Researcher: A lysine sits in a loop of our target, between a glutamine and a leucine. The protein is a PemK/MazF family toxin from a type II toxin-antitoxin system of Campylobacter upsaliensis, and the binder is a nanobody, numbered sequentially along its chain.

The target sequence is: MILTRQGEIWLVNFYPSVGSEIQKLRPAVIVDDDSLATKMQNIRFIIPITSWRDKFDKHKAFIKIDSNQANGLSNTSAFSIKQAKYASLTRFHKKIGFVEQDLIIKLHERFIYFLNPYLKIVDSRFN

The starting nanobody is: DVQLQASGGGSVQAGGSLRLSCVASQNLSDFWYMGWYRQVPGSQRERVALILGRVTDYAGSVEGRFTISRDNAKNSIYLQMNNLKPEDSAVYYCRASDDGDYWGQGTQVTVSS

In silico complex, binder last:
């Protein structure tokens, strides 16, 4: 059984292994709630990560992340928000790092923007 | 366009060592990961070792005997293969992956008993 936590970055198999051991592994971050995930029969909600391109700058569908020791990424990258999806734990190959909570909150806010851009998130820390 | 050139294969007796090299046409930091795969005729290509940043991953059959490493200055990855066995005989391919997927042409490793 693979143990996973929100904020972990994994190499995930996005390509079906139909009669093949050749897998298409891509990095992705786990963004769903840990306690709710135990009730969802071994799936996690992930956002894929791609190489950064200058055309992504100021584009709402992408959030930039620089590589560092904690996240384990090899290059400056971007979260591809609109490609978020559920994936079975059977597709999770290897944990490579994790990201901090502030970035996870930003990813959540950006995903909610694409669901309903008129939702207003009130940060109670400033009340 | 990404090009990968694998080399370093050859013939050795069981228990011997070989070191494979793979040179990429661009910075290794441009890829999510790189690695080595191998294939015998009539079989599917199988993962041998992967490297991404500081993380490495090995197939169970080679763990403890093979070591993947990288040299960013030379745009190269390596596979040090020790204590070679006849079942390690195969064509070895290097791979680099990002949004695309790139393969080298392969290098033959033959281990005789």
């Amino acid at each position: 059984m693979i143990l996973t936590r929100q904020g972990e970055i994994w190499l995930v198999n996005f390509y079906p292994s139909v009669g093949s051991e050749i897998q298409k592994l891509r990095p992705a971050v786990i963004v769903d709630d840990d306690s709710l995930a135990t009730k969802m029969q071994n799936i996690r909600f992930i956002i894929p990560i791609t190489s950064w391109r200058d055309k992504f700058d100021k584009h709402k569908a992408f959030i930039k992340i620089d590589s560092n020791q904690a996240n384990g990424l090899s290059n400056t990258s971007a979260f591809s928000i609109k490609q978020a999806k559920y994936a079975s734990l059977t597709r999770f190959h290897k944990k490579i790092g994790f990201v901090e909570q502030d970035l996870i909150i930003k990813l959540h806010e950006r995903f909610i923007y694409f669901l309903n851009p008129y939702l207003k998130i009130v940060d109670s820390r400033f009340n | 366009d990404v090009q990968l050139q694998a080399s370093g294969g050859g013939s050795v007796q069981a228990g011997g060592s070989l070191r494979l090299s793979c040179v990429a046409s661009q910075n290794l930091s441009d890829f999510w990961y790189m690695g080595w795969y191998r294939q015998v005729p009539g079989s599917q290509r199988e993962r041998v070792a992967l490297i991404l940043g500081r993380v490495t991953d090995y197939a169970g059959s080679v763990e403890g005997r093979f070591t993947i490493s990288r040299d960013n200055a030379k745009n190269s990855i390596y596979l040090q293969m020790n204590n070679l066995k006849p079942e390690d005989s195969a064509v070895y391919y290097c791979r680099a992956s990002d949004d695309g997927d790139y393969w080298g042409q392969g290098t033959q490793v033959t281990v005789s008993s």

Modeller: That lysine is the target's K24. All the structures and binding outcomes we discuss are computed by a model, and none is measured. Each variant is compared with the reference, the best design so far, which for now is the starting nanobody.

Researcher: Take three binder substitutions: D to H at position 30 in CDR1, and V to P at 55 and D to G at 57 in CDR2. What do the old residues touch?

Modeller: The starting nanobody has no reliable placement on the target, so I cannot assign contacts. This variant underperforms in silico and is just as hard to place. Proline and glycine both change backbone freedom, but no single substitution can be blamed.

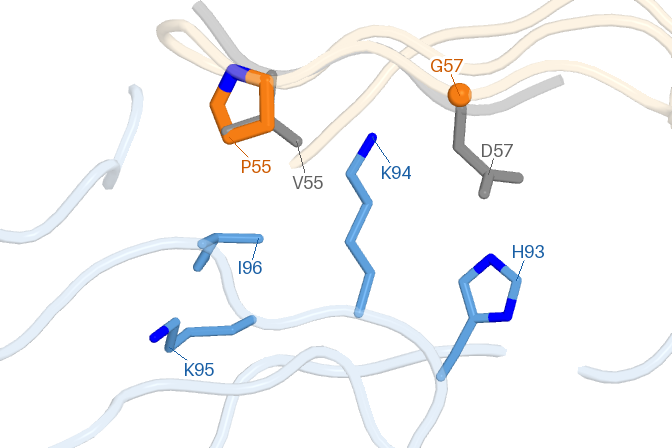
V to P at 55 and D to G at 57 near target H93, K94, K95 and I96, with old side chains gray, new ones orange and target residues blue. Here and below, any dashes link polar atoms that lie close in one sampled model; the text goes by what most predictions agree on, which may be fewer bonds.

Researcher: What about S to R at position 29 and W to F at 32 in CDR1, with D to R at 99 in CDR3?

Modeller: Computed binding goes down, and the pose stays uncertain. Added positive charge might suit this lysine-rich target poorly, though the smaller ring could also matter.

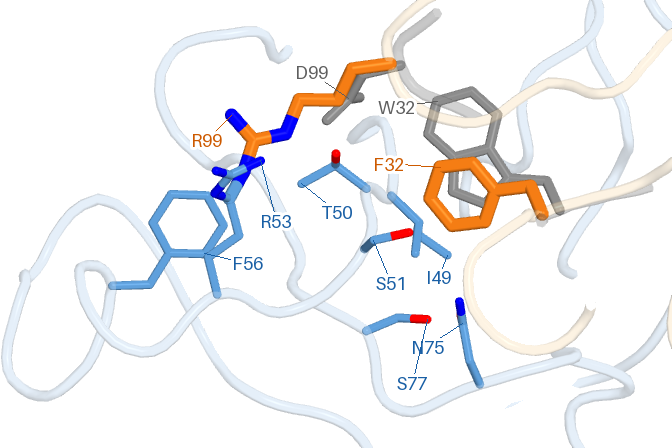
W to F at 32 and D to R at 99, with target residues including T50, S51 and R53.

Researcher: And Y to T at position 33 in CDR1, alone?

Modeller: It ranks lower. There are no dependable contacts to consult, but threonine keeps a hydroxyl, so a hydroxyl on a short side chain seems no replacement for tyrosine.

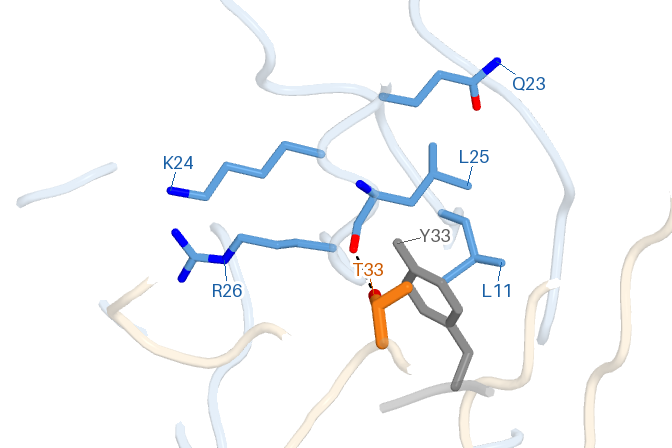
Y to T at 33, with target L11 and Q23 to R26.

Researcher: Y to F at position 33 keeps the ring and drops the hydroxyl. How does that fare?

Modeller: It comes out behind in the prediction, again without a settled pose. Together, the two substitutions suggest that ring and hydroxyl both count.

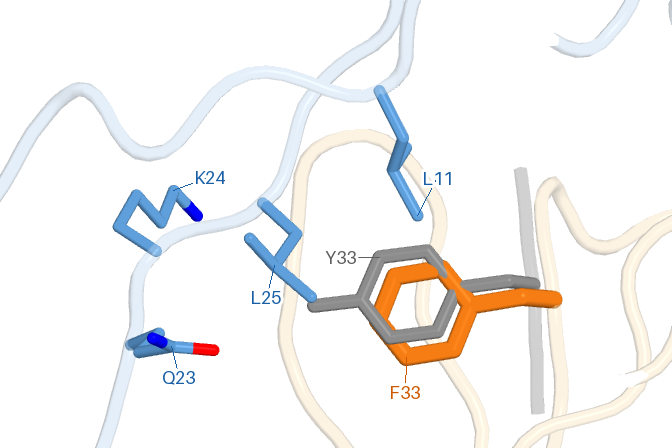
Y to F at 33, with target L11, Q23, K24 and L25.

Researcher: What does R to G at position 54 in CDR2 do?

Modeller: It is predicted to diminish binding. Glycine removes a long, charged side chain and may loosen the loop, but the placement is too uncertain to tell why.

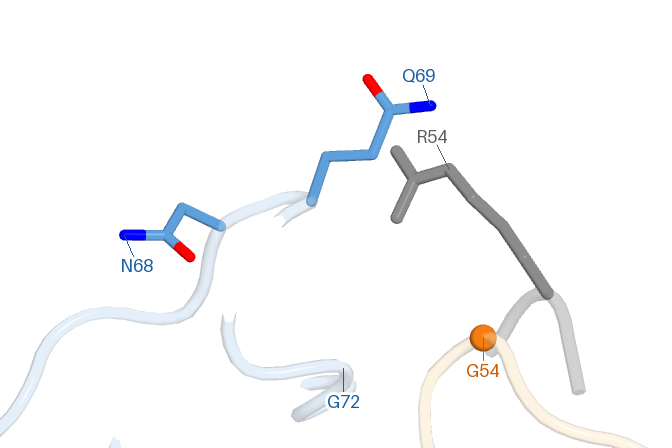
R to G at 54, with target N68, Q69 and G72.

Researcher: Suppose we combine Y to S at position 33 with D to S at 99.

Modeller: The pair ranks lower and remains unplaced. It loses both a ring and a negative charge, and I cannot separate their effects.

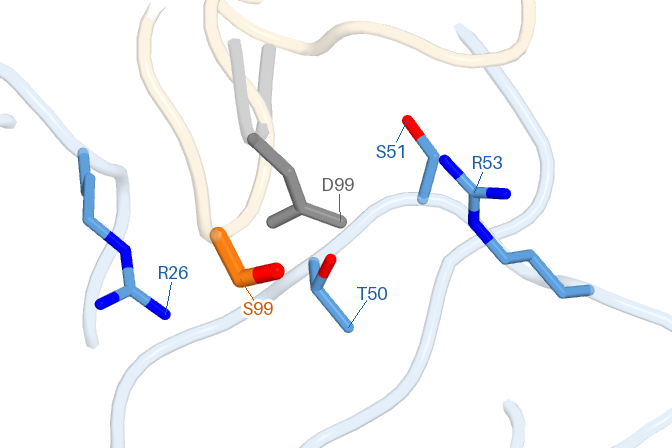
D to S at 99, with target R26, T50, S51 and R53.

Researcher: How about Y to P at position 33?

Modeller: That variant underperforms in silico, with no trustworthy pose. Proline lacks tyrosine's reach and hydroxyl, and it also constrains the backbone.

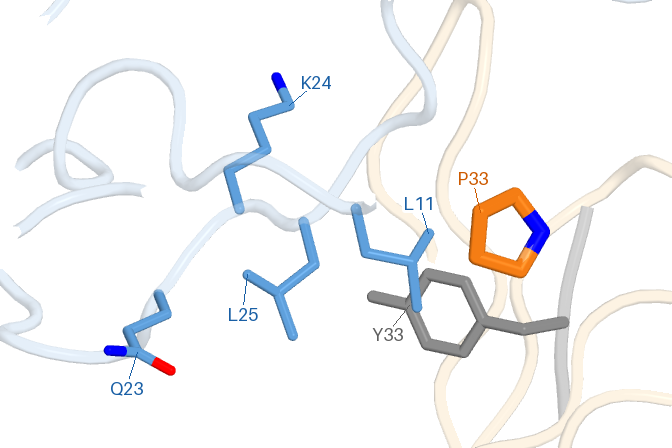
Y to P at 33, with target L11, Q23, K24 and L25.

Researcher: And F to L at position 31, also in CDR1?

Modeller: Computed binding goes down. Leucine is still hydrophobic, so the ring's size or flatness may matter, though I have no firm contacts to support that.

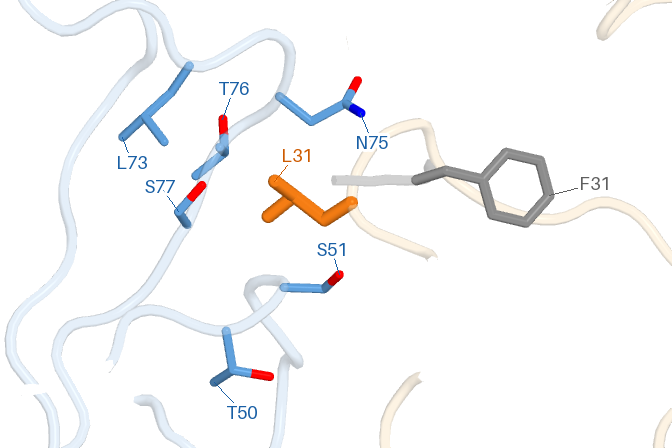
F to L at 31, with target residues including L73, N75 and T76.

Researcher: Consider L to E at position 50 and D to G at 57 in CDR2, plus D to Y at 101 in CDR3.

Modeller: This comes out behind in the prediction and has no clear docking position. A hydrophobic residue becomes charged while two acids vanish, and any of these could be responsible.

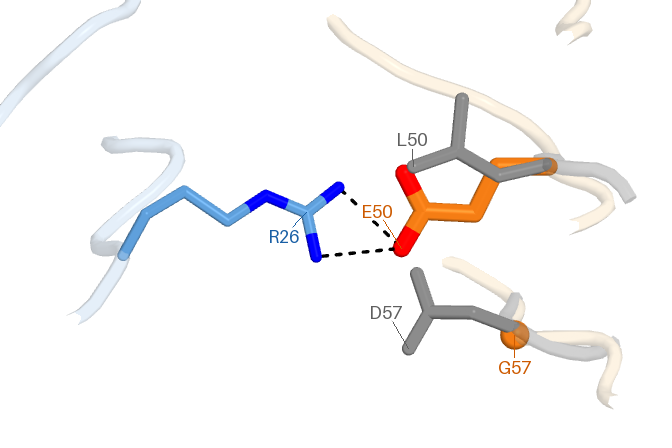
L to E at 50 and D to G at 57 with target R26, the old binder laid onto the new pose.

Researcher: What of S to Q at position 29, with R to T at 95 and D to Q at 99 in CDR3?

Modeller: The combination is predicted to diminish binding. Its pose is unresolved, so contacts offer no explanation, and the starting nanobody remains the reference.

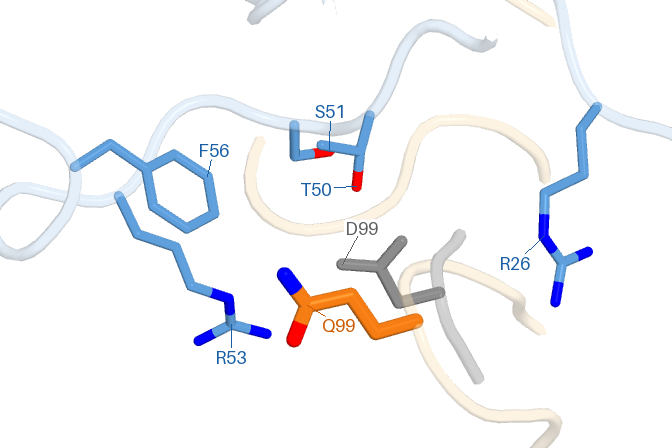
D to Q at 99, with target R26, T50, S51, R53 and F56.

Researcher: Now take D to N at position 98 and D to E at 99, neighbours in CDR3 with no assignable contacts.

Modeller: This variant outperforms the start in silico and becomes the reference. It also has a credible pose. Binder N98 and E99 both form backbone hydrogen bonds with target K24, and E99 hydrogen bonds to target T50 and the backbone of S51. Glutamate is one carbon longer than aspartate, which may bring its carboxylate within reach of those partners. Since the substitutions come together, neither gets sole credit.

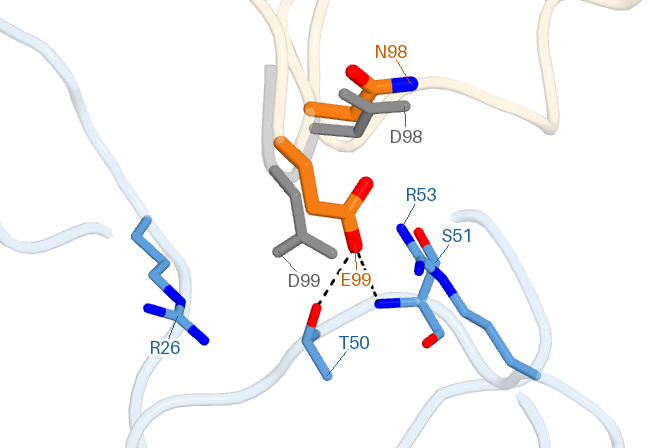
D to N at 98 and D to E at 99, with target R26, T50, S51 and R53.

Researcher: On that reference, what about V to T at position 55?

Modeller: Binder V55 rests against target K94 and I96. With threonine, computed binding goes up, and the substitution is kept. T55 touches the same two residues, so the contacts do not explain the gain. A similar shape with a hydroxyl may simply suit a spot beside a charged lysine.

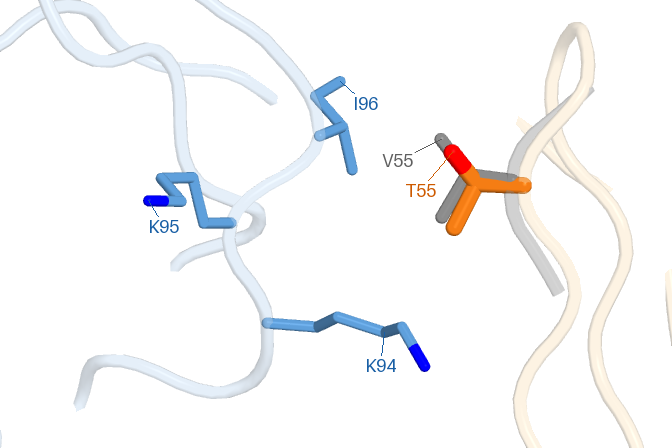
V to T at 55, with target K94, K95 and I96.

Researcher: Then L to A at position 52 in CDR2, with S to A at 97 and G to D at 100 in CDR3?

Modeller: Binder L52 lies against target L11 and I96. S97 grazes target K24, and G100 makes a backbone hydrogen bond with it. The variant ranks far higher, and all three substitutions enter the reference.

The new residues themselves touch little: A52 only brushes L11 and I96, while A97 and D100 skim K24. Elsewhere, binder S29 and F31 gain backbone hydrogen bonds to target S74, and binder Y33 now meets L11. Binder W32 leaves target T50, and the backbone bonds from binder G53 to S74 and T56 to K94 disappear. My inference is that the nanobody settles differently, perhaps because alanine makes room, but no substitution is isolated.

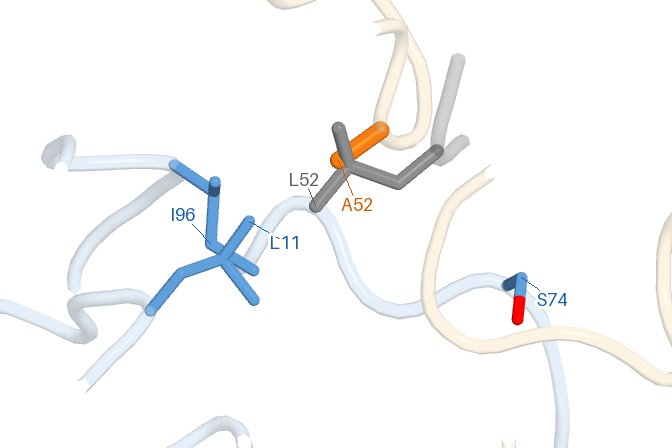
L to A at 52, with target L11, S74 and I96.

Researcher: How does F to Y at position 31 do alongside Y to L at 33?

Modeller: Binder F31 has its backbone bond to target S74. Y33 sits against target L11 and L25 and hydrogen bonds to the L25 backbone. The pair comes out far behind in the prediction. Y31 keeps the S74 bond, but L33 retains only the packing against L25. Binder S29 also loses its bond to S74, R47 its bond to target H93, and L50 its contact with L11, despite some new contacts elsewhere. Position 33 is the likelier cause, although Y31 may contribute.

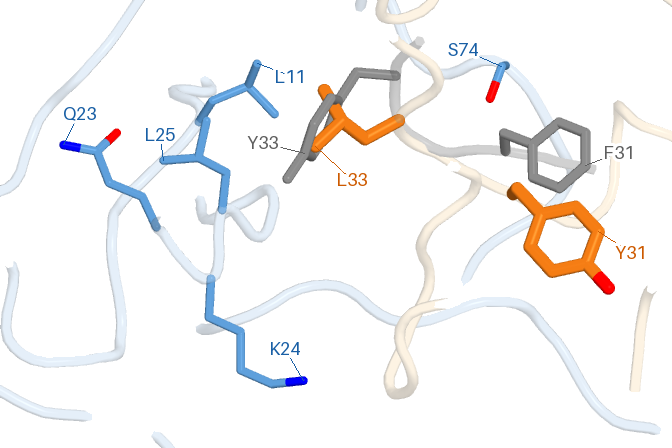
Y to L at 33 and F to Y at 31, with target L11, Q23 to L25 and S74.

Researcher: What happens with Y to V at position 33 alone, given tyrosine's contacts with L11 and L25?

Modeller: Computed binding goes down sharply. V33 touches target L11 but loses L25, including the hydrogen bond. The same contacts of binder S29, R47 and L50 go, while W32 picks up target T50 and S51. Tyrosine apparently spans both leucines and anchors its hydroxyl on the backbone, a combination none of its replacements can offer.

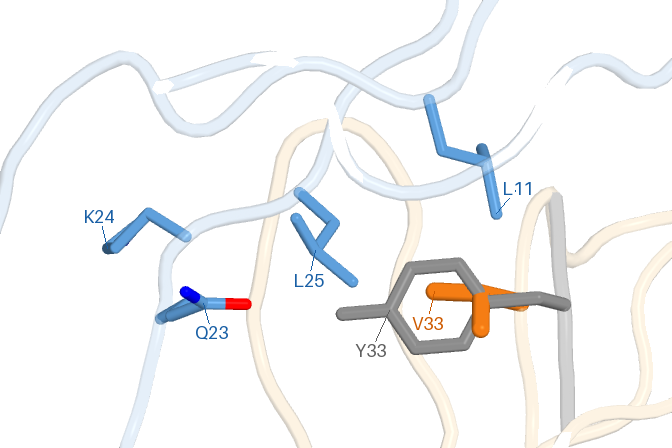
Y to V at 33, with target L11, Q23, K24 and L25.

Researcher: And E to Q at position 99?

Modeller: Binder E99 hydrogen bonds to target T50 and S51, to the S51 backbone, and through its own backbone to K24. Glutamine underperforms in silico. Q99 holds only the K24 bond, and neighbouring N98 loses its own bond to K24. The two side chains are nearly the same size, so the charged carboxylate, with two oxygens that accept hydrogen bonds, probably makes the difference.

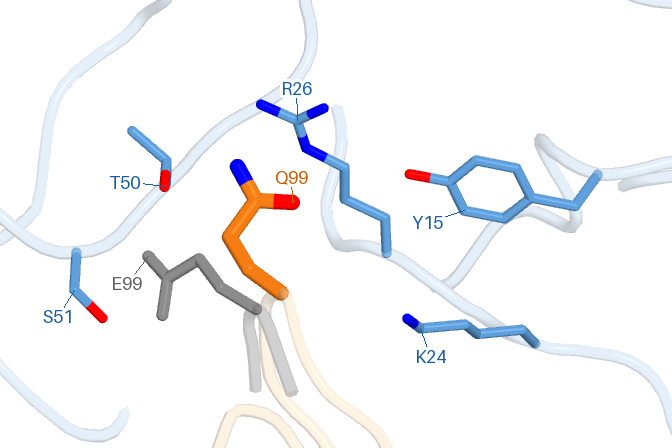
E to Q at 99, with target Y15, K24, R26, T50 and S51.

Researcher: What about S to N at position 29 together with Y to V at 33?

Modeller: Binder S29 makes backbone hydrogen bonds with target S74 and N75, and Y33 bridges the two leucines. This variant ranks far lower. N29 keeps only the N75 bond, V33 hardly reaches L25, and binder R47, L50 and N98 lose contacts. Valine alone already causes a large drop, so this says little about asparagine.

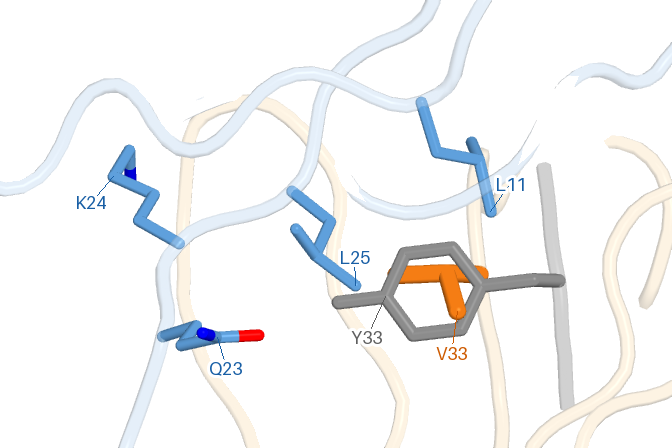
Y to V at 33, with target L11, Q23, K24 and L25.

Researcher: Then take S to N at position 29 by itself, starting from those bonds to S74 and N75.

Modeller: It is predicted to boost binding and joins the reference. N29 keeps the backbone bond to target N75 and loses the one to S74, so contacts do not account for the improvement. Asparagine might favor a useful loop shape. The previous variant's drop therefore seems to come from valine.

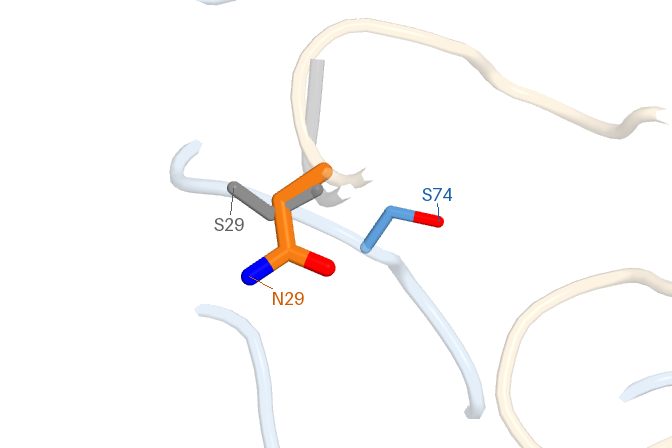
S to N at 29, with target S74.

Researcher: What does W to Q at position 32 do?

Modeller: Binder W32 lies against target R26 and P27. With glutamine, the variant underperforms in silico by a wide margin. Q32 keeps P27, hydrogen bonds to the backbone of target I49 and forms a backbone bond to S74. Binder E99 even gains a salt bridge with target R53. However, the R26 contact goes, as do those from binder F31 to S74, Y33 to L11 and N98 to K24. New polar bonds apparently cannot replace a broad ring that may also position its neighbours.

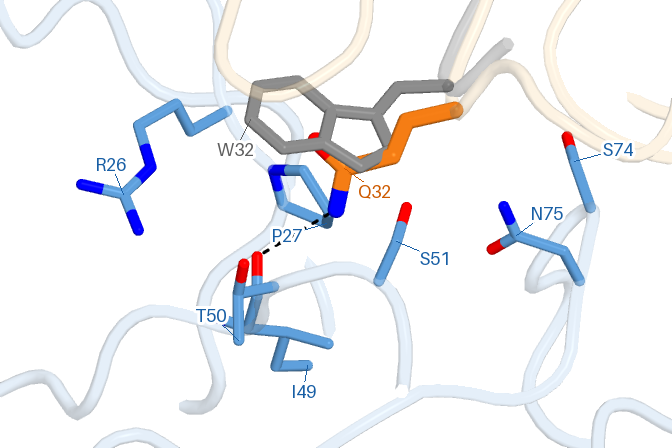
W to Q at 32, with target residues including R26, P27, I49 and S74.

Researcher: Which design is best overall?

Modeller: The one carrying N29, A52, T55, A97, N98, E99 and D100. It ranks far higher than the start, and its interface is predicted with confidence.

Its sequence is: DVQLQASGGGSVQAGGSLRLSCVASQNLNDFWYMGWYRQVPGSQRERVALIAGRTTDYAGSVEGRFTISRDNAKNSIYLQMNNLKPEDSAVYYCRAANEDDYWGQGTQVTVSS

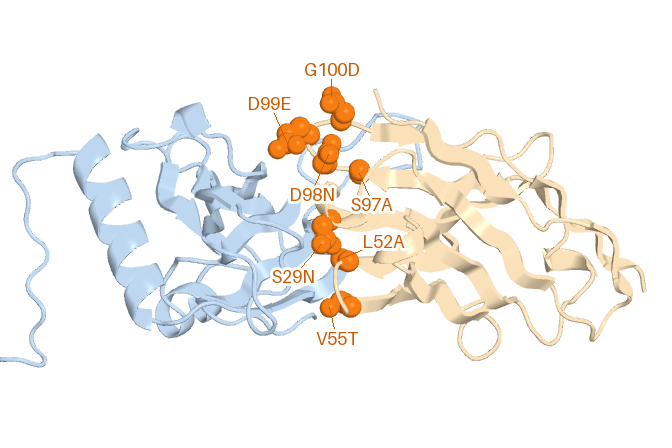
The whole final complex, with the target pale blue, the binder pale orange and side chains that differ from the start as orange spheres.

Researcher: So what does this target want from a binder?

Modeller: The predictions favor two aromatics in CDR1: tryptophan at 32 against target R26 and P27, and tyrosine at 33 across L11 and L25. In CDR3 they favor glutamate at 99 for target T50 and S51, with backbone bonds from 98 and 99 to K24. Asparagine is preferred at 29 and threonine at 55. Alanines at 52 and 97 and aspartate at 100 are supported only as a group.

Around that core, the model has the backbone of binder 29 and 31 bonding to target N75 and S74, binder D57 forming a salt bridge with K94, and framework Y37, R45 and W103 against target I22. The predictions argue against replacing Y33, shrinking F31 or W32, removing the R54 side chain, or neutralizing E99. They also caution against judging a substitution by its added contacts, since the fit of the surrounding loops appears to matter more.